Designing a nanobody against 4a-hydroxytetrahydrobiopterin dehydratase

The target is 4a-hydroxytetrahydrobiopterin dehydratase from Cytophagia: MMWETKENKLYKKFKFADFTQAIKFINQIAELANLVNHHPSILNNYNVVEIWLCTHDDNNQITAKDHELANMINEIK

The starting nanobody, numbered sequentially along its chain, is: QVQLVESGGGLVQAGDSLRLSCAASGRTPTFFYMGWFRQAPGKERERVASIYSSVEYIDYADSVKGRFTISRDNAKRTLYLQMNTLKPEDTAVYYCAALDTGAKVYWGQGTQVTVSS

All structures and binding changes here are computed, and none is measured in a laboratory.

Would the starting nanobody bind better or worse after F32L in CDR1 and L99D in CDR3?

Prediction: Worse, apparently. Neither version can be placed on the target with confidence, so contacts cannot explain the drop. The starting sequence remains the running best.

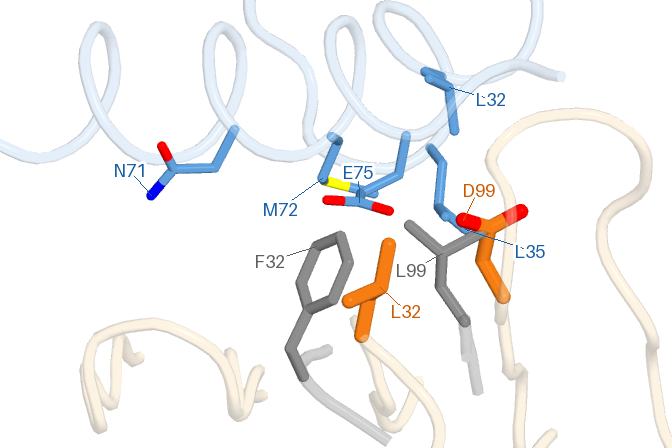
Binder substitutions L99D and F32L near target L32, L35, N71, M72 and E75, with old side chains gray, new ones orange and target residues blue. Each close-up shows one of several predicted models, with close polar atoms joined by dashes; the text counts only contacts that most of the models share.

How does binding shift, if at all, when F32L is paired with V105I in CDR3?

Prediction: It shifts sharply upward. The nanobody now has a credible pose, with its L32 against target M72 and E75 and its I105 against target E31 and L35. Both aliphatic side chains plausibly suit the nonpolar patches on these helices. Since F32L also appears in the previous design, L99D may have been the liability there. Both substitutions enter the running best.

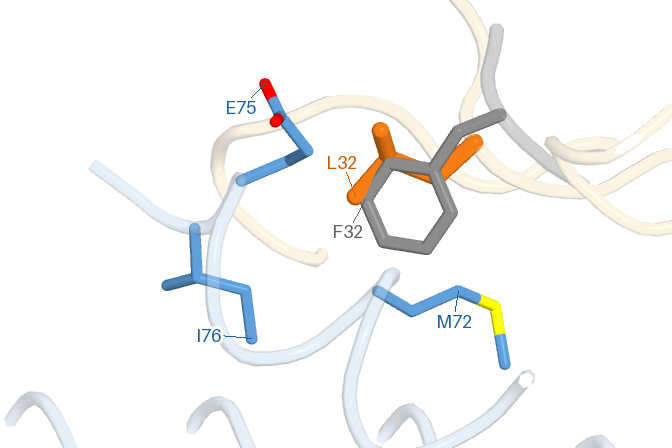
F32L beside target M72, E75 and I76, with the old binder superimposed on the new pose.

Do S54T in CDR2 and the reversion I105V compromise binding?

Prediction: No, binding stays about the same. Binder S54 hydrogen-bonds to target E68 through its backbone and side chain, whereas T54 only grazes target N71 and E75. Binder V105 keeps target L35 but loses E31. Tolerance of valine hints that F32L supplies more of the earlier gain, though S54T clouds the comparison. Neither change is kept.

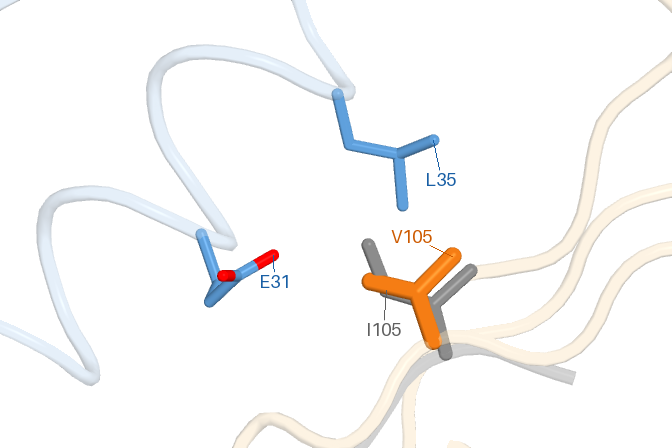
I105V beside target E31 and L35.

Would the running best bind better or worse after V55T in CDR2 and G102S in CDR3?

Prediction: Much better. Binder V55 has no consistent partner, but T55, similar in shape and carrying a hydroxyl, rests against target E68 and hydrogen-bonds to it. Binder S54 gives up its own bond to E68. Position 102 bonds to target Q28 through its backbone as either glycine or serine. The new threonine bond is an appealing explanation, although serine could also help by stiffening the loop. Both are carried forward.

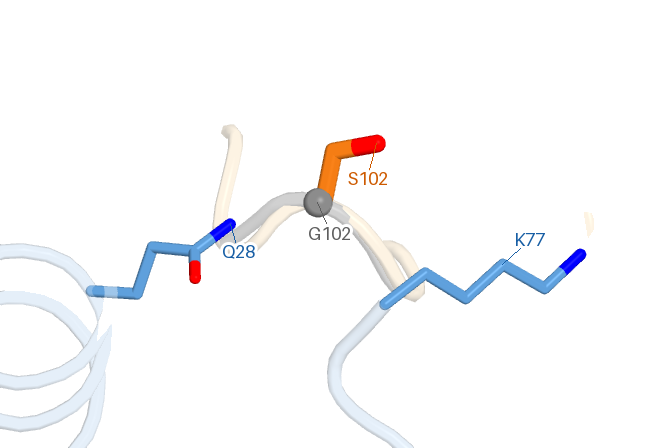
G102S beside target Q28 and K77.

Which way does binding move, if at all, with L32A, Y52V in CDR2 and T101D in CDR3?

Prediction: It moves steeply downward. Binder A32 retains target E75 but loses M72, and V52 trades the tyrosine's contacts with target V36, E68 and M72 for N71 and E75. Binder D101 adds a salt bridge to target K77. Target E68 gains bonds to binder Y33, R47 and S50 but loses T55, and Y33 leaves target V36. The new polar contacts apparently cannot repay the lost nonpolar packing. The running best stands.

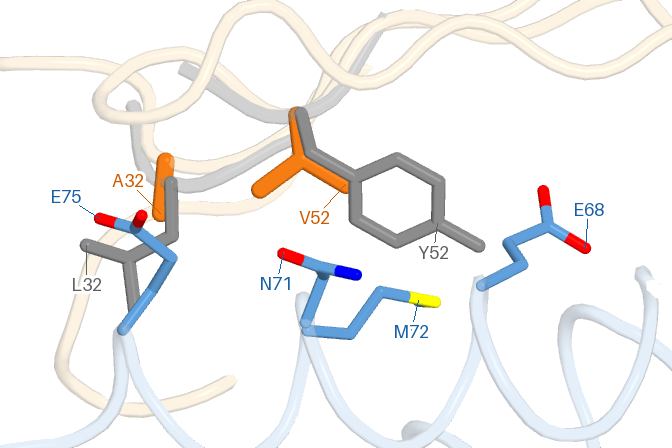
Y52V and L32A near target E68, N71, M72 and E75, with the old binder superimposed on the new pose.

Is binding compromised by L32N and Y33F, both in CDR1?

Prediction: Yes, severely. In the running best, binder L32 lies against target M72 and E75, and Y33 against target L35 and V36. The variant has no reliable pose. A polar asparagine probably suits the methionine poorly, but the missing tyrosine hydroxyl may matter too. Both are discarded.

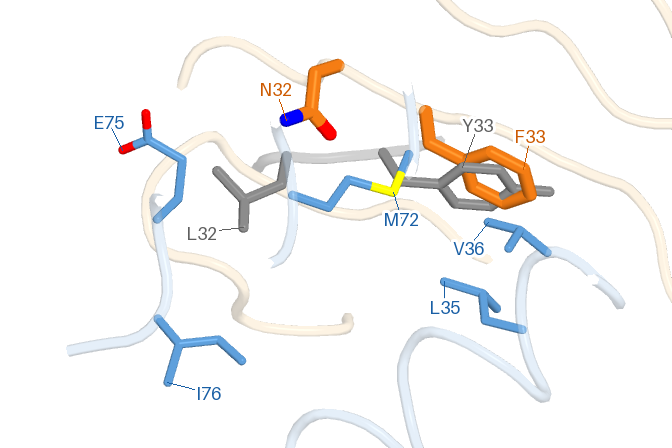
Y33F and L32N near target L35, V36, M72, E75 and I76.

Would binding be better or worse after Y52T, S54R and T101L?

Prediction: Better. Binder T52 gives up target V36 but still touches E68 and M72, and adds a hydrogen bond to E68. Where S54 only brushes target E68 and N71, the long, positive R54 hydrogen-bonds to N71 and forms a salt bridge with E75. Binder L101 keeps the threonine's packing and backbone bond with target K77. A closer polar match to this acidic helix is a likely reason, though no single substitution can be credited. All three join the running best.

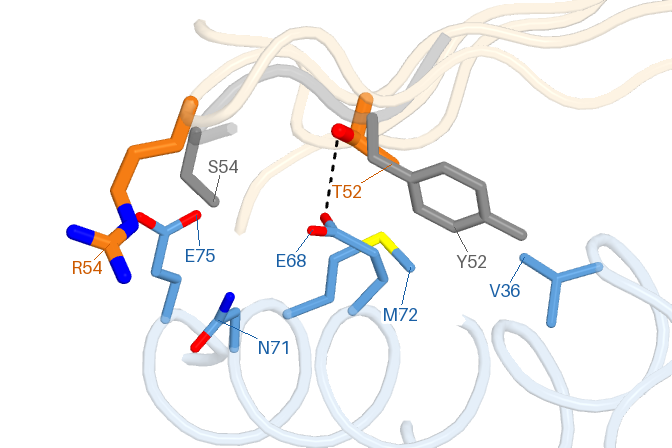
Y52T and S54R near target V36, E68, N71, M72 and E75.

How does binding shift, if at all, with R54K and the CDR3 substitutions S102L and A103V?

Prediction: It shifts downward. Binder K54 preserves the salt bridge to target E75 but lacks arginine's bond to N71. Binder L102 keeps the backbone bond to target Q28 and reaches K77, while V103 extends from target Q28 to E31, L32 and I76. Binder L101 gains target E75, and I105 loses E31. The added contacts bring no net benefit, perhaps because they crowd the loop or because the N71 bond matters more. None is retained.

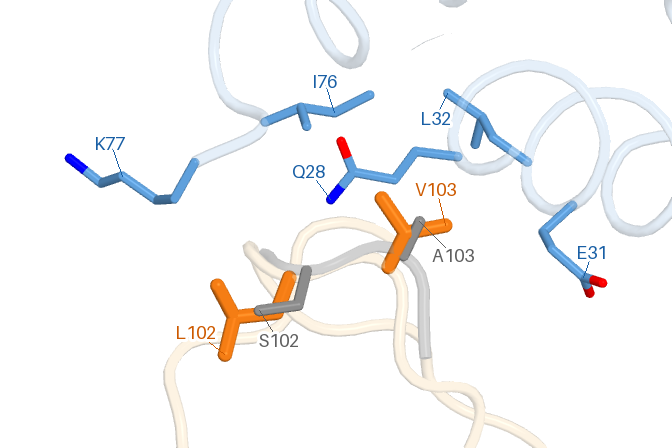
A103V and S102L near target Q28, E31, L32, I76 and K77.

Does Y33M, together with A97L and I105F in CDR3, compromise binding?

Prediction: Yes, heavily. Binder M33 holds target L35 and V36 but loses the tyrosine's contact with M72. Binder L97 presses on target L35, which alanine scarcely reaches, and F105 keeps target E31 and L35. In CDR2, T52 loses its bond to target E68 and R54 its bond to N71. Extra bulk around L35 may be nudging the nanobody out of position. The running best is unchanged.

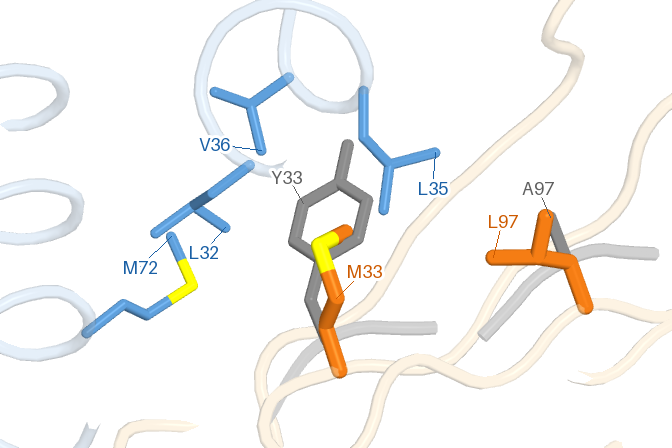
Y33M and A97L near target L32, L35, V36 and M72.

Would the nanobody bind better or worse after A97T and L101A?

Prediction: Worse, apparently. Binder T97, like alanine, only skims target L35, and A101 retains both the packing and the backbone bond with target K77. The local contacts explain little, although binder R54 again loses its bond to target N71. Neither is kept.

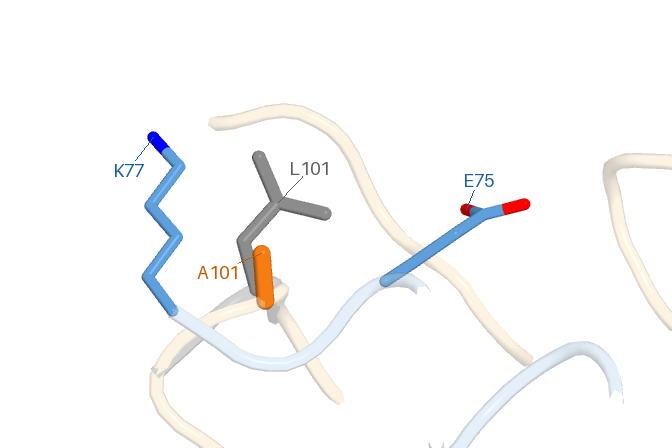
L101A beside target E75 and K77.

What happens to binding, if anything, with R54Y, Y57I in CDR2 and L101I?

Prediction: It falls a long way. No dependable pose remains. The substitutions remove binder R54's bonds to target N71 and E75, and the Y57 ring that lies across target A64 and E68. They also put a beta-branched residue at the position that pairs with target K77. Any of these could contribute, and all are dropped.

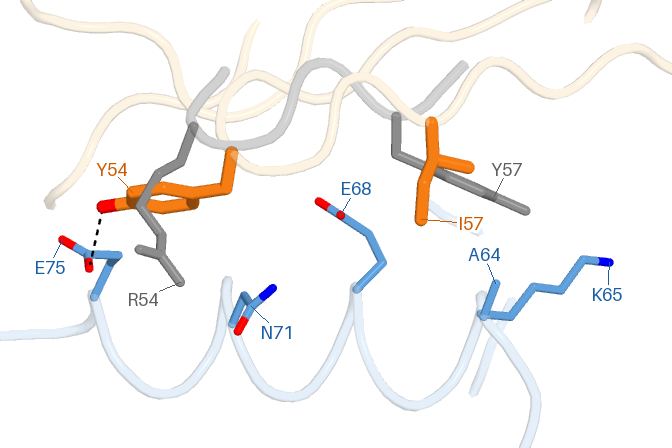
Y57I and R54Y near target A64, K65, E68, N71 and E75.

Do Y57D and L101R compromise binding?

Prediction: Yes, greatly. Binder D57 loses target A64 and sets a negative charge beside E68. Binder R101 keeps the contacts with target K77 and adds a bond to the backbone of E75, but brings its positive charge close to that lysine. The salt bridge from binder D59 to target K65 also disappears. Repulsion at both sites is a reasonable explanation, and the running best stays.

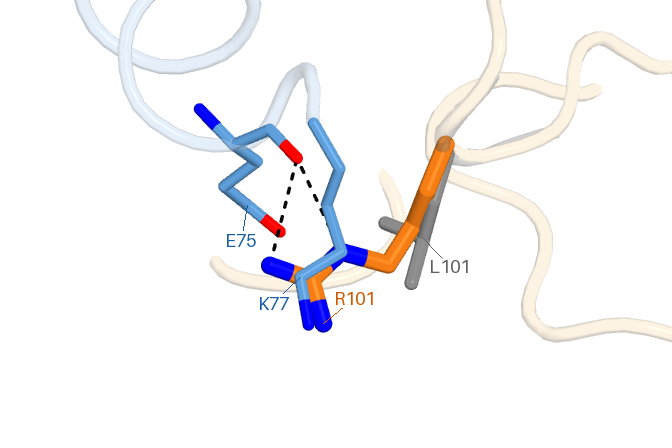
L101R beside target E75 and K77.

Would binding be better or worse after Y33E and T55A?

Prediction: Far worse. The model can no longer settle on a pose. Glutamate puts a charge where binder Y33 covers the nonpolar target residues L35, V36 and M72, and alanine lacks the hydroxyl that T55 offers target E68. Either loss could be costly, and neither substitution is adopted.

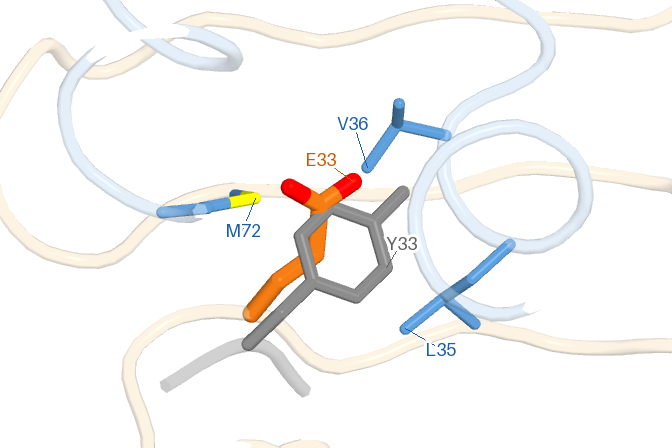
Y33E beside target L35, V36 and M72.

How does binding shift, if at all, with D59N in CDR2, L101T and S102K?

Prediction: It hardly shifts. Binder N59 has only a glancing contact with target K65 in place of the salt bridge. Binder T101 and K102 keep their bonds to target K77 and Q28, which use the backbone and so can survive side-chain changes. The salt bridge seems dispensable, unless the other substitutions compensate. The running best is retained.

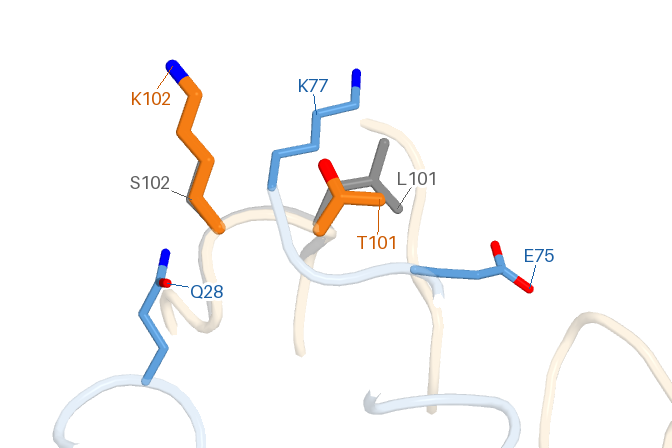
L101T and S102K near target Q28, E75 and K77.

Is binding compromised by T55P and L101F?

Prediction: Yes, badly. Binder P55 cannot donate a hydrogen bond to target E68 and touches N71 instead. Binder F101 keeps the backbone bond to target K77, but its packing moves to E75. Binder T52 and R54 lose their bonds to target E68 and N71, while E68 gains a salt bridge with binder R47 and an unfavorable neighbor in binder D59. This suggests that the whole CDR2 network is displaced. Both are set aside.

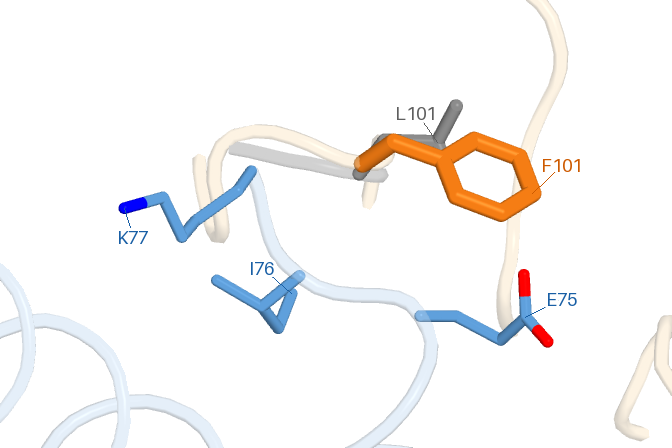
L101F beside target E75, I76 and K77.

Would the running best bind better or worse after D59N and L99F?

Prediction: Much worse. Binder N59 again forfeits the salt bridge to target K65. Binder F99 keeps leucine's contacts with target L32 and L35 and adds I76, but binder S102 loses its backbone bond to target Q28, and L101 gains target E75. Because D59N is tolerated in an earlier combination, suspicion falls on the larger ring, which may distort CDR3. Neither is carried forward.

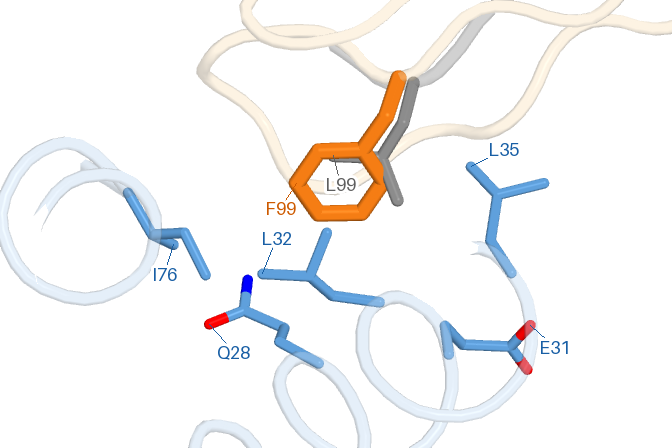
L99F near target Q28, E31, L32, L35 and I76.

Which way does binding move, if at all, with D59A and I105D?

Prediction: It moves far downward. Binder A59 has no lasting contact with the target. Binder D105 loses isoleucine's packing against target E31 and L35 and places a negative charge near E31, while binder L32 slips off target E75. Repulsion and lost nonpolar cover at 105 are the likelier causes, though D59A is not tested alone. The running best stands.

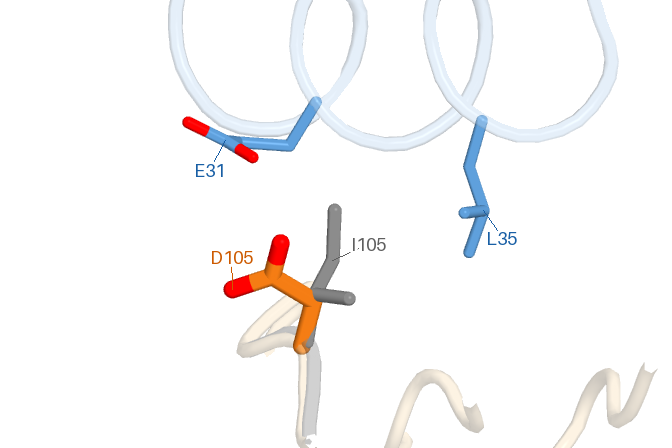
I105D beside target E31 and L35.

The best design overall carries F32L, Y52T, S54R, V55T, T101L, G102S and V105I. It has a confidently modelled interface and is predicted to bind far better than the start: QVQLVESGGGLVQAGDSLRLSCAASGRTPTFLYMGWFRQAPGKERERVASITSRTEYIDYADSVKGRFTISRDNAKRTLYLQMNTLKPEDTAVYYCAALDLSAKIYWGQGTQVTVSS

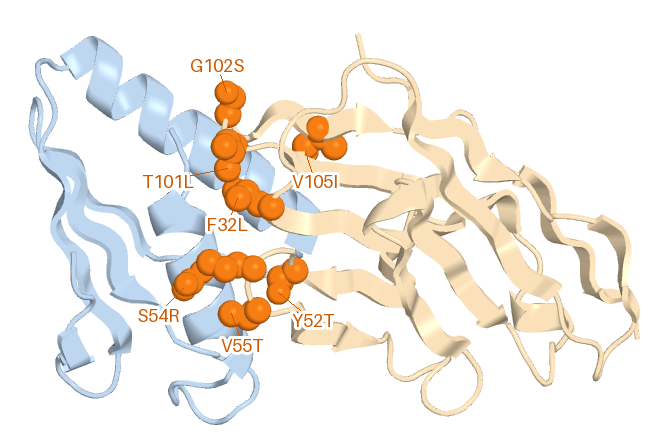
The final complex, with the target pale blue, the binder pale orange and side chains that differ from the start as orange spheres.

What does this target want from a binder? The predictions favor close-fitting nonpolar cover over target L32, L35, V36 and M72. That means leucine at binder positions 32 and 99, tyrosine at 33, a small residue at 97 and isoleucine or valine at 105, with framework F37 and W107 also meeting target L35. Along the acidic helix, they favor threonines at binder 52 and 55 to hydrogen-bond with target E68, arginine at 54 to reach target N71 and E75, and tyrosine at 57 over target A64 and E68.

Binder positions 101 and 102 hold target K77 and Q28 through the backbone. Leucine or threonine appears acceptable at 101, and serine or lysine at 102, while the D59 salt bridge to target K65 looks optional. The predictions argue against acidic side chains facing target E31 or E68, arginine beside target K77, polar residues over the nonpolar patch and extra bulk at binder 97, 99 or 103. These preferences are inferred from substitutions made in groups, so each is less certain on its own.